A lysine on a surface helix of KdsC, the 3-deoxy-D-manno-octulosonate 8-phosphate phosphatase from the PVC group, was the landmark of this binding site. The site also took in a pair of arginines, a patch of leucine and proline, and the edge of a β-strand.

Target sequence: MPAPLALPQDVLQRAARVSLLVLDVDGVLTDGRIVYADYGDELKFFDVQDGAGLVFWNRVGLRSAIITSRSSRLLKRRAKELRVDHLAQKCLLKLPAYEQLLKRLRVSGEQVCAIGDDLMDLPLLRRAGLAVAVSNAVDEVKAVAHYVTRRAGGRGAVREVVDIILRTKGLWDEVLQRYQ

Starting minibinder, 94 residues: HERLEEMKSQLIDASAILETHLDSEIKNEDDEEELTPEEKRANAPPITPETLAAWQALLDAFEAELAAEGLLDIENRELVQQTRMAMRAYEASQ

A model of the two together, with the target as the first chain:
């Protein structure tokens, strides 16, 4: 959509404070399907617009993190491609990893945008300054979110959020300069 | 508030050590060297029975003080619960 929907003032105020994006992988960067191959491990399908958005995010000096309970060798490669600043895999519990990250980066919860899809994301979403549920999220996650995306996980939901925050912070023109 | 913040900070540090011993994989932006979970565990501070008991006592004291101050809201209950679960998971892994 070339023009965004009118967003509530509260969401815009929260977006303006964000400096750290915290993401899950399955159901957020992907559509939530687990895909096995006979001769390989697990396959993951990522969205290219999400990827471009995270590169834009990094280029304007903002930070991103991935916190996931699963692991994949490809996630390390993907995180590097996307300039993700922090990757936490095989997290039995997401909240300890989240709190450690904030302490390490000296970032308050008000500066965090967290995007989630399922119940294990609730502790992070409750603490984040901007809590986002993807359109495919369970009802409990949508209920605590400040914003529910129009796009689904693995289908540009992360890019949608990146675009909102970058426009709200007045950074979108900086992104466009590279392509003019 | 200062005492509660110090307790919280110590518990976050304890949780980070527990997660290392539970084989979580954490990579920061400047980590160029790949360590195996066993190597990461060997580099982490050891968890003695005395250290674990001290952390459990600290967590109990933190929860009690939060309750006494009327600060045991859903966020603080989640922190206490997940920290305790990490300690239990570590004990089960020994």
């Amino acid at each position: 959509m070339p023009a965004p929907l009118a967003l509530p003032q509260d969401v815009l105020q929260r977006a303006a404070r964000v400096s750290l994006l915290v993401l899950d992988v399955d159901g957020v960067l992907t559509d939530g399907r687990i895909v096995y191959a006979d001769y390989g491990d697990e396959l993951k399908f990522f969205d290219v617009q999400d990827g471009a958005g995270l590169v834009f995010w990094n280029r304007v000096g903002l930070r991103s993190a991935i916190i996931t309970s699963r692991s994949s060798r490809l996630l390390k490669r993907r995180a590097k491609e996307l300039r993700v600043d922090h990757l936490a895999q095989k997290c039995l519990l997401k909240l300890p990893a989240y709190e450690q990250l904030l302490k390490r980066l000296r970032v308050s919860g008000e500066q965090v945008c967290a995007i989630g899809d399922d119940l294990m994301d609730l502790p992070l979403l409750r603490r984040a300054g901007l809590a986002v549920a993807v359109s495919n999220a369970v009802d409990e996650v949508k209920a605590v979110a400040h914003y529910v995306t129009r796009r689904a996980g693995g289908r540009g939901a992360v890019r949608e959020v990146v675009d909102i925050i970058l426009r709200t912070k007045g950074l979108w023109d900086e992104v466009l300069q590279r392509y003019q | 508030h200062e005492r509660l913040e110090e307790m919280k900070s110590q518990l976050i540090d304890a949780s980070a050590i527990l997660e290392t011993h539970l084989d979580s994989e954490i990579k920061n932006e400047d980590d160029e060297e790949e360590l195996t979970p066993e190597e990461k565990r060997a580099n982490a501070p050891p968890i003695t029975p005395e250290t674990l008991a001290a952390w459990q006592a600290l967590l109990d004291a933190f929860e009690a003080e939060l309750a006494a101050e009327g600060l045991l809201d859903i966020e603080n209950r989640e922190l206490v619960q997940q920290t305790r679960m990490a300690m239990r998971a570590y004990e089960a892994s020994q």

The binder's first helix lay against that lysine, K103. Its strand paired with target residues L87 to Q89, and its fourth helix ran from the target's R126 and R127 to L93. All structures and outcomes here were computed, and none was checked by experiment. Each mutant was compared with the reference, the best design up to that point, and mutations always refer to the binder.

## Mutant 1: E25→T + I26→F

The strand mutations E25→T + I26→F weakened the modelled interaction. E25 had formed a salt bridge with target K90, while I26 rested on target A88. The mutant could not be placed reliably, so lost charge and added bulk both remained possible causes.

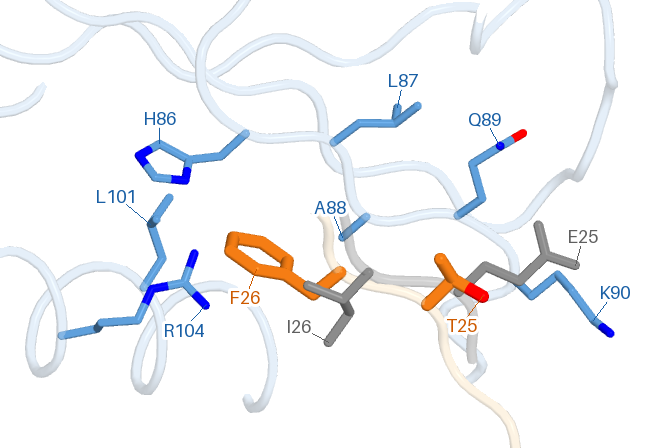
E25→T + I26→F near target A88, Q89 and K90, with old side chains gray, new ones orange and target residues blue. Each close-up shows one of several predicted models, with close polar atoms joined by dashes; the discussion ignores those that don't recur across predictions.

## Mutant 2: D13→W

D13→W, in the first helix, brought a large predicted loss. The aspartate had paired with the positive charge of target K103, a salt bridge that tryptophan cannot make. This was a plausible cause, although the mutant's binding geometry was uncertain.

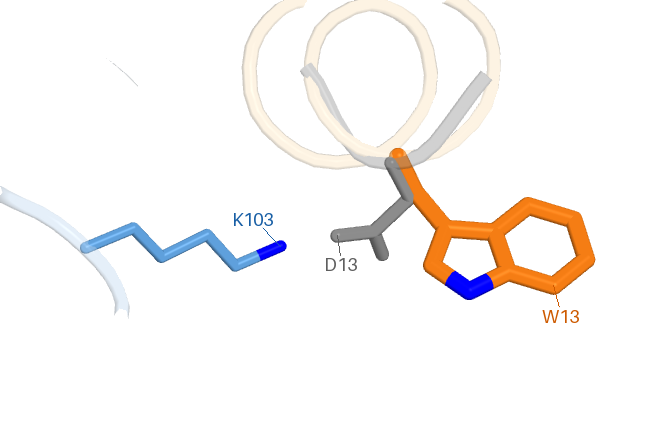
D13→W beside target K103, with the mutant laid onto the earlier design's pose.

## Mutant 3: E75→Y + Q82→W

With E75→Y + Q82→W in the fourth helix, the binder was predicted to bind more weakly. E75 had leaned on target R127, and Q82 had nestled among target L93, L95 and P96, hydrogen bonding to the L95 backbone. Either ring may have fitted poorly, but no dependable model emerged.

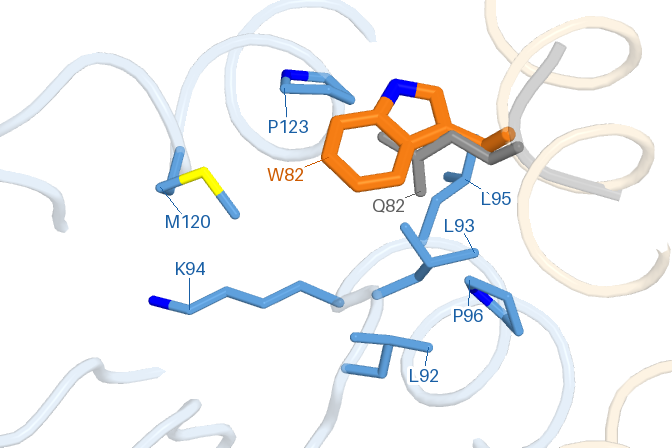
Q82→W among target L93, L95 and P96.

## Mutant 4: S9→Q

S9→Q made the modelled interaction much weaker. From the first helix, serine had hydrogen bonded to target K103 through both backbone and side chain. Glutamine may have been too long for that close arrangement, though its own position was unresolved.

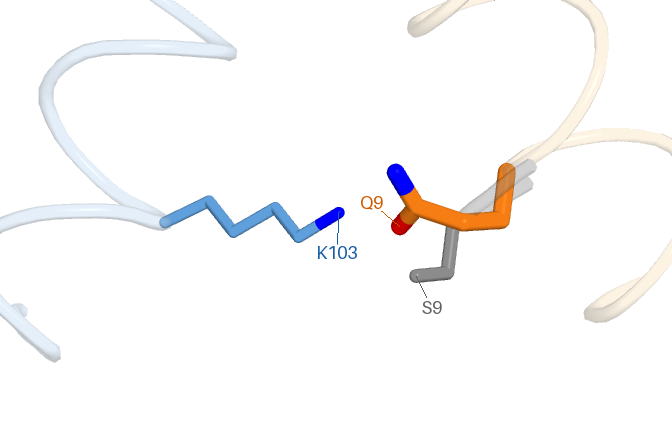
S9→Q next to target K103.

## Mutant 5: S24→V

S24→V gave a predicted gain and was carried forward. In the loop just before the binder's strand, serine had only grazed target Q89, K90 and C91, whereas valine settled against C91. Valine is β-branched and favors an extended backbone, so it may also have steadied the start of the strand.

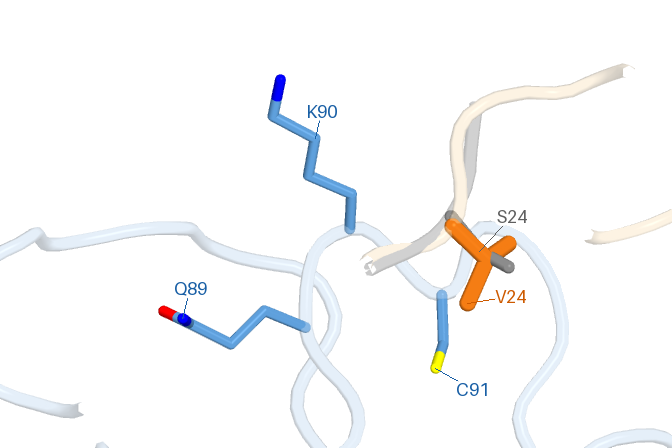
S24→V near target Q89, K90 and C91.

## Mutant 6: E19→M

The E19→M mutant was predicted to bind far more tightly and became the reference. The first-helix glutamate had touched target P96 and hydrogen bonded to the backbone of A97. Methionine gave up that bond and lay across target P96, A97 and Q100. A flexible nonpolar chain probably covered this surface without the cost of partly burying a charge.

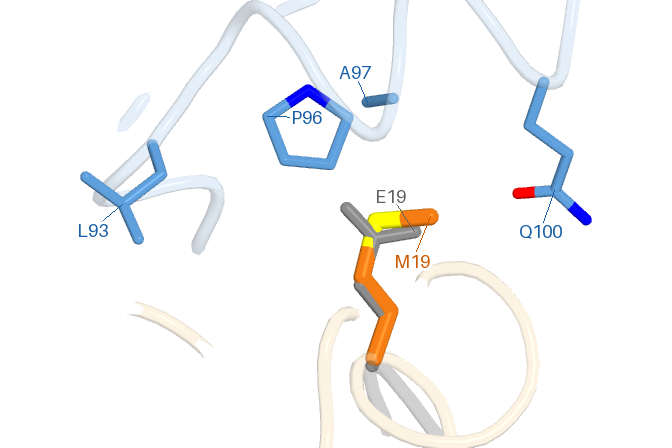
E19→M beside target P96, A97 and Q100.

## Mutant 7: E78→L

A large predicted loss followed E78→L. In the fourth helix, E78 had rested against target P123 and R126 and formed salt bridges with R126 and R127. Leucine presumably left those arginines without their charge partner, but the modelled complex was too uncertain to confirm it.

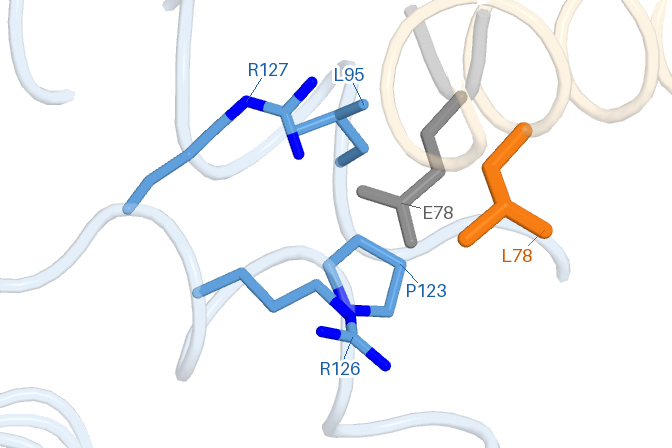
E78→L near target P123, R126 and R127.

## Mutant 8: E75→Q

E75→Q left predicted binding about the same and was not kept. Glutamine preserved the packing and backbone hydrogen bond with target R127, and added contact with R126, including a bond to its backbone. The charge at binder position 75 therefore appeared dispensable.

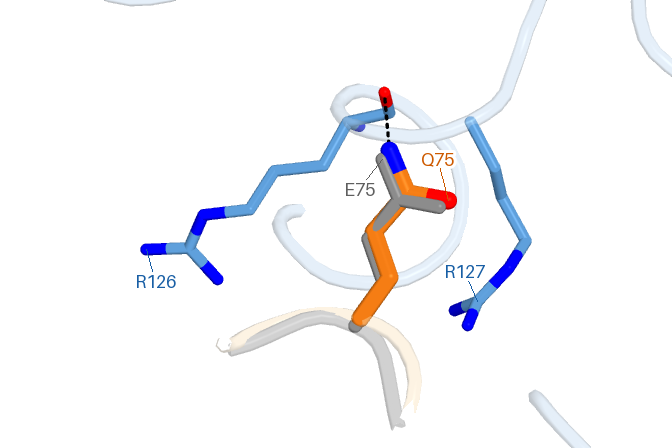
E75→Q beside target R126 and R127.

## Mutant 9: E25→K

The charge reversal E25→K weakened the modelled interaction. Lysine retained the hydrogen bonds to target S71 and Q89 and still lay against K90, but the salt bridge was gone, and repulsion between the lysines probably took its place. Binder E29 also came close to the like charge of target D85.

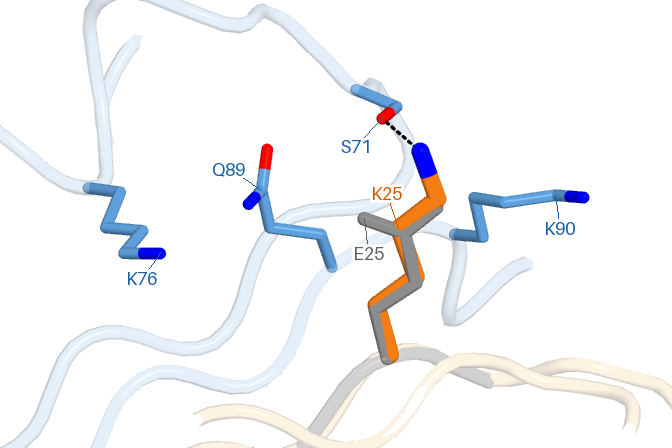
E25→K near target S71, Q89 and K90.

## Mutant 10: E29→F

E29→F made no appreciable difference to predicted binding, and the reference stood. In the loop after the strand, phenylalanine kept the backbone pairing with target D85 and reached K76, A79 and K80. Binder D30 and D31 also gained salt bridges to target R104. The contacts did not explain why these additions brought no benefit.

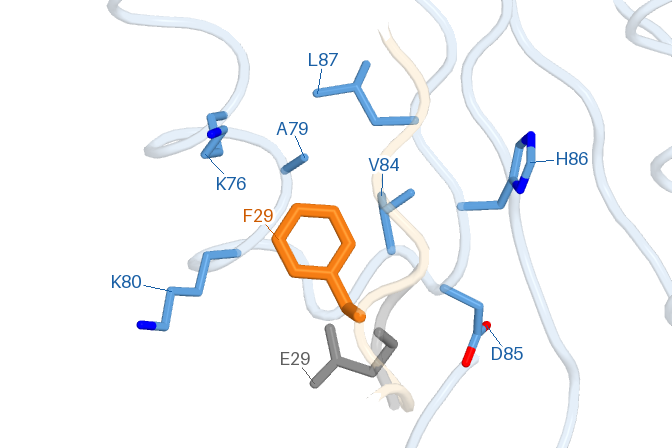
E29→F among target K76, A79, K80 and D85.

## Mutant 11: A16→Y + E75→W

The A16→Y + E75→W mutant was predicted to bind far more weakly. Tyrosine touched target Q100 as alanine had, and tryptophan made much the same contacts as glutamine at position 75. However, binder M19, a helical turn from position 16, lost its contact with Q100. Crowding by tyrosine was one possible explanation, but neither mutation was tested alone.

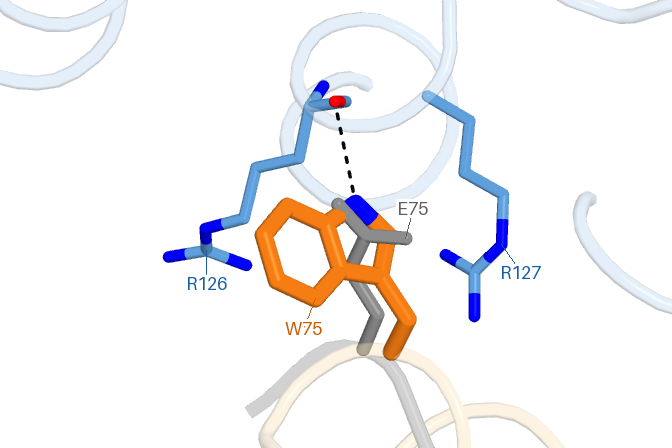
E75→W beside target R126 and R127.

## Mutant 12: L79→Q

Predicted binding held steady with L79→Q, which was not adopted. This fourth-helix position exchanged contact with target L95 for contact with E99, and binder D30 gained a salt bridge to target R104. The leucine's packing seemed replaceable.

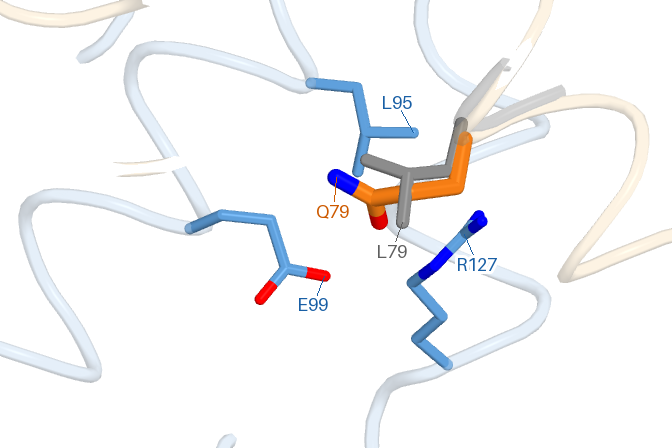
L79→Q near target L95 and E99.

## Mutant 13: V24→E

V24→E caused a large predicted loss. In the current reference, valine only brushed target Q89, K90 and C91. Glutamate lay against C91, so that contact alone could not account for valine's earlier benefit. Meanwhile binder M19 came away from target P96, A97 and Q100, suggesting that a charge in this loop disturbed the packing of the first helix.

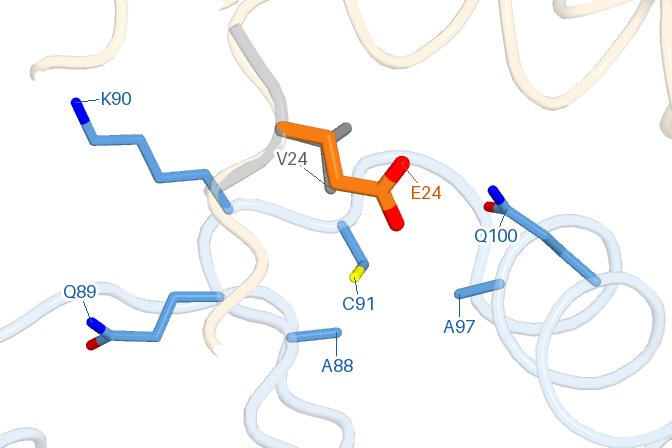
V24→E with target C91, A97 and Q100.

## Mutant 14: K27→Y + L79→F

The modelled interaction grew stronger with K27→Y + L79→F, and both mutations entered the reference. Tyrosine kept the strand's backbone bond to target L87 and added packing against L87 and K76. Position 79 shifted from target L95 to E99. Elsewhere, binder K8 formed a salt bridge with target E99, and binder E25 gained a hydrogen bond to target Q89. Either ring could have helped, as could removing a positive charge near K76, and their effects could not be separated.

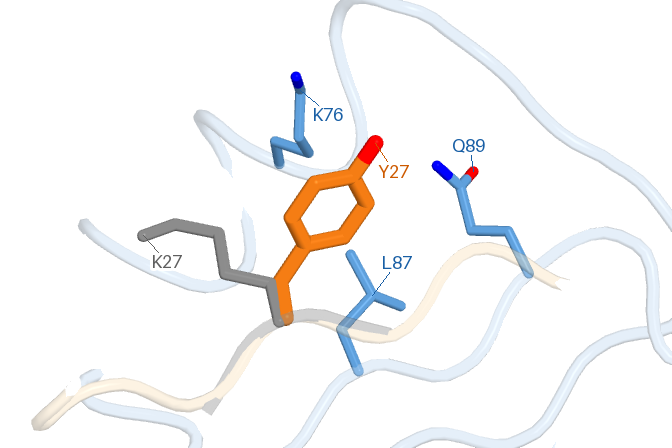
K27→Y near target K76, L87 and Q89.

## Mutant 15: E25→D

E25→D was predicted to be roughly neutral, and glutamate stayed. The shorter aspartate held the backbone pairing with target Q89 but lost the side-chain bond to it, along with the packing and salt bridge to K90. Given the earlier lysine result, a negative charge in this region may have mattered more than the particular bridge.

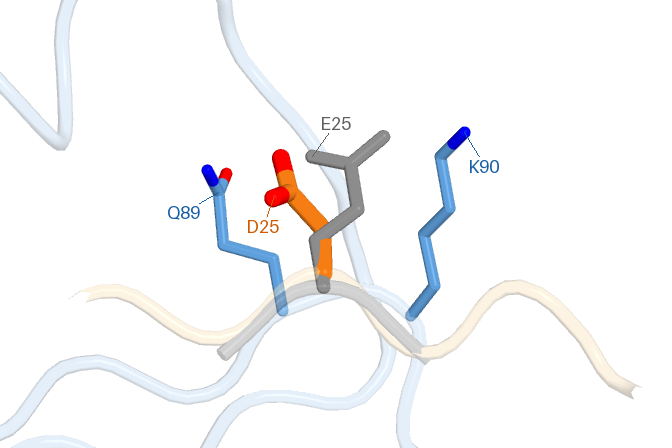
E25→D beside target Q89 and K90.

## Mutant 16: A16→E

A16→E left the modelled interaction essentially unchanged and was not retained. Glutamate lay against target Q100 just as alanine had, so the position tolerated a longer, flexible side chain without evident profit.

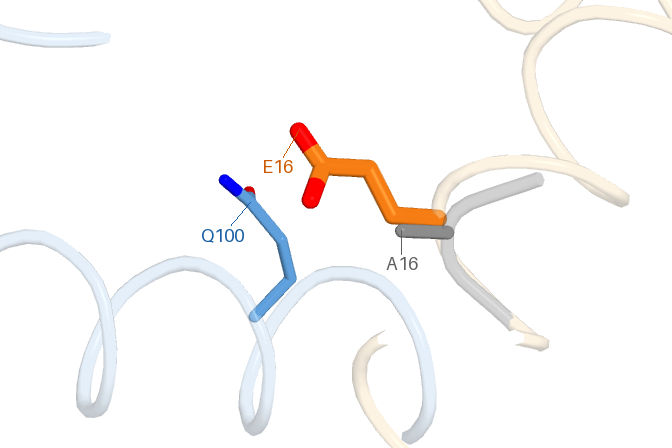
A16→E next to target Q100.

## The best design

The best design overall was mutant 14, which carried E19→M + S24→V + K27→Y + L79→F. It was predicted to bind far more tightly than the starting design, and its interface was modelled with confidence.

Final sequence: HERLEEMKSQLIDASAILMTHLDVEIYNEDDEEELTPEEKRANAPPITPETLAAWQALLDAFEAELAAEGLLDIENREFVQQTRMAMRAYEASQ

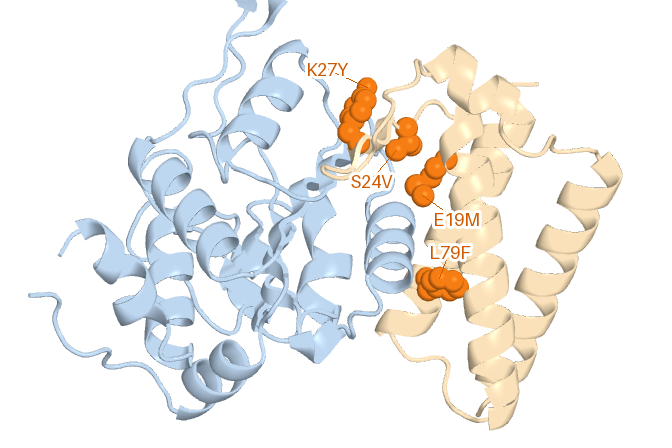
The whole final complex, with the target pale blue, the binder pale orange and side chains that differ from the start as orange spheres.

## What the target wanted

The predictions favored well-matched polar partners for the target's basic residues: a small hydrogen-bonding S9 and an acidic D13 at target K103, an acidic E78 at target R126 and R127, and either acid at binder position 25, near target K90. They favored nonpolar side chains at two nearby binder positions, with methionine at 19 covering target P96, A97 and Q100, and valine at 24 leading into the strand. Aromatic residues at binder positions 27 and 79 were favored as a pair. Backbone pairing from binder positions 25, 27 and 29 along the target's strand edge, together with binder Q82 in the leucine and proline patch, completed the core of the modelled interface.

The predictions disfavored replacing the acids at binder positions 13 or 78 with hydrophobic residues, lengthening S9, and placing a positive charge at 25 or a negative one at 24. Aromatic residues at 16, 26, 75 and 82 were also suspect, though each was tested only alongside another mutation. Added contacts did not by themselves ensure a predicted gain, and the mutants that loosened the packing of binder M19 suffered large predicted losses.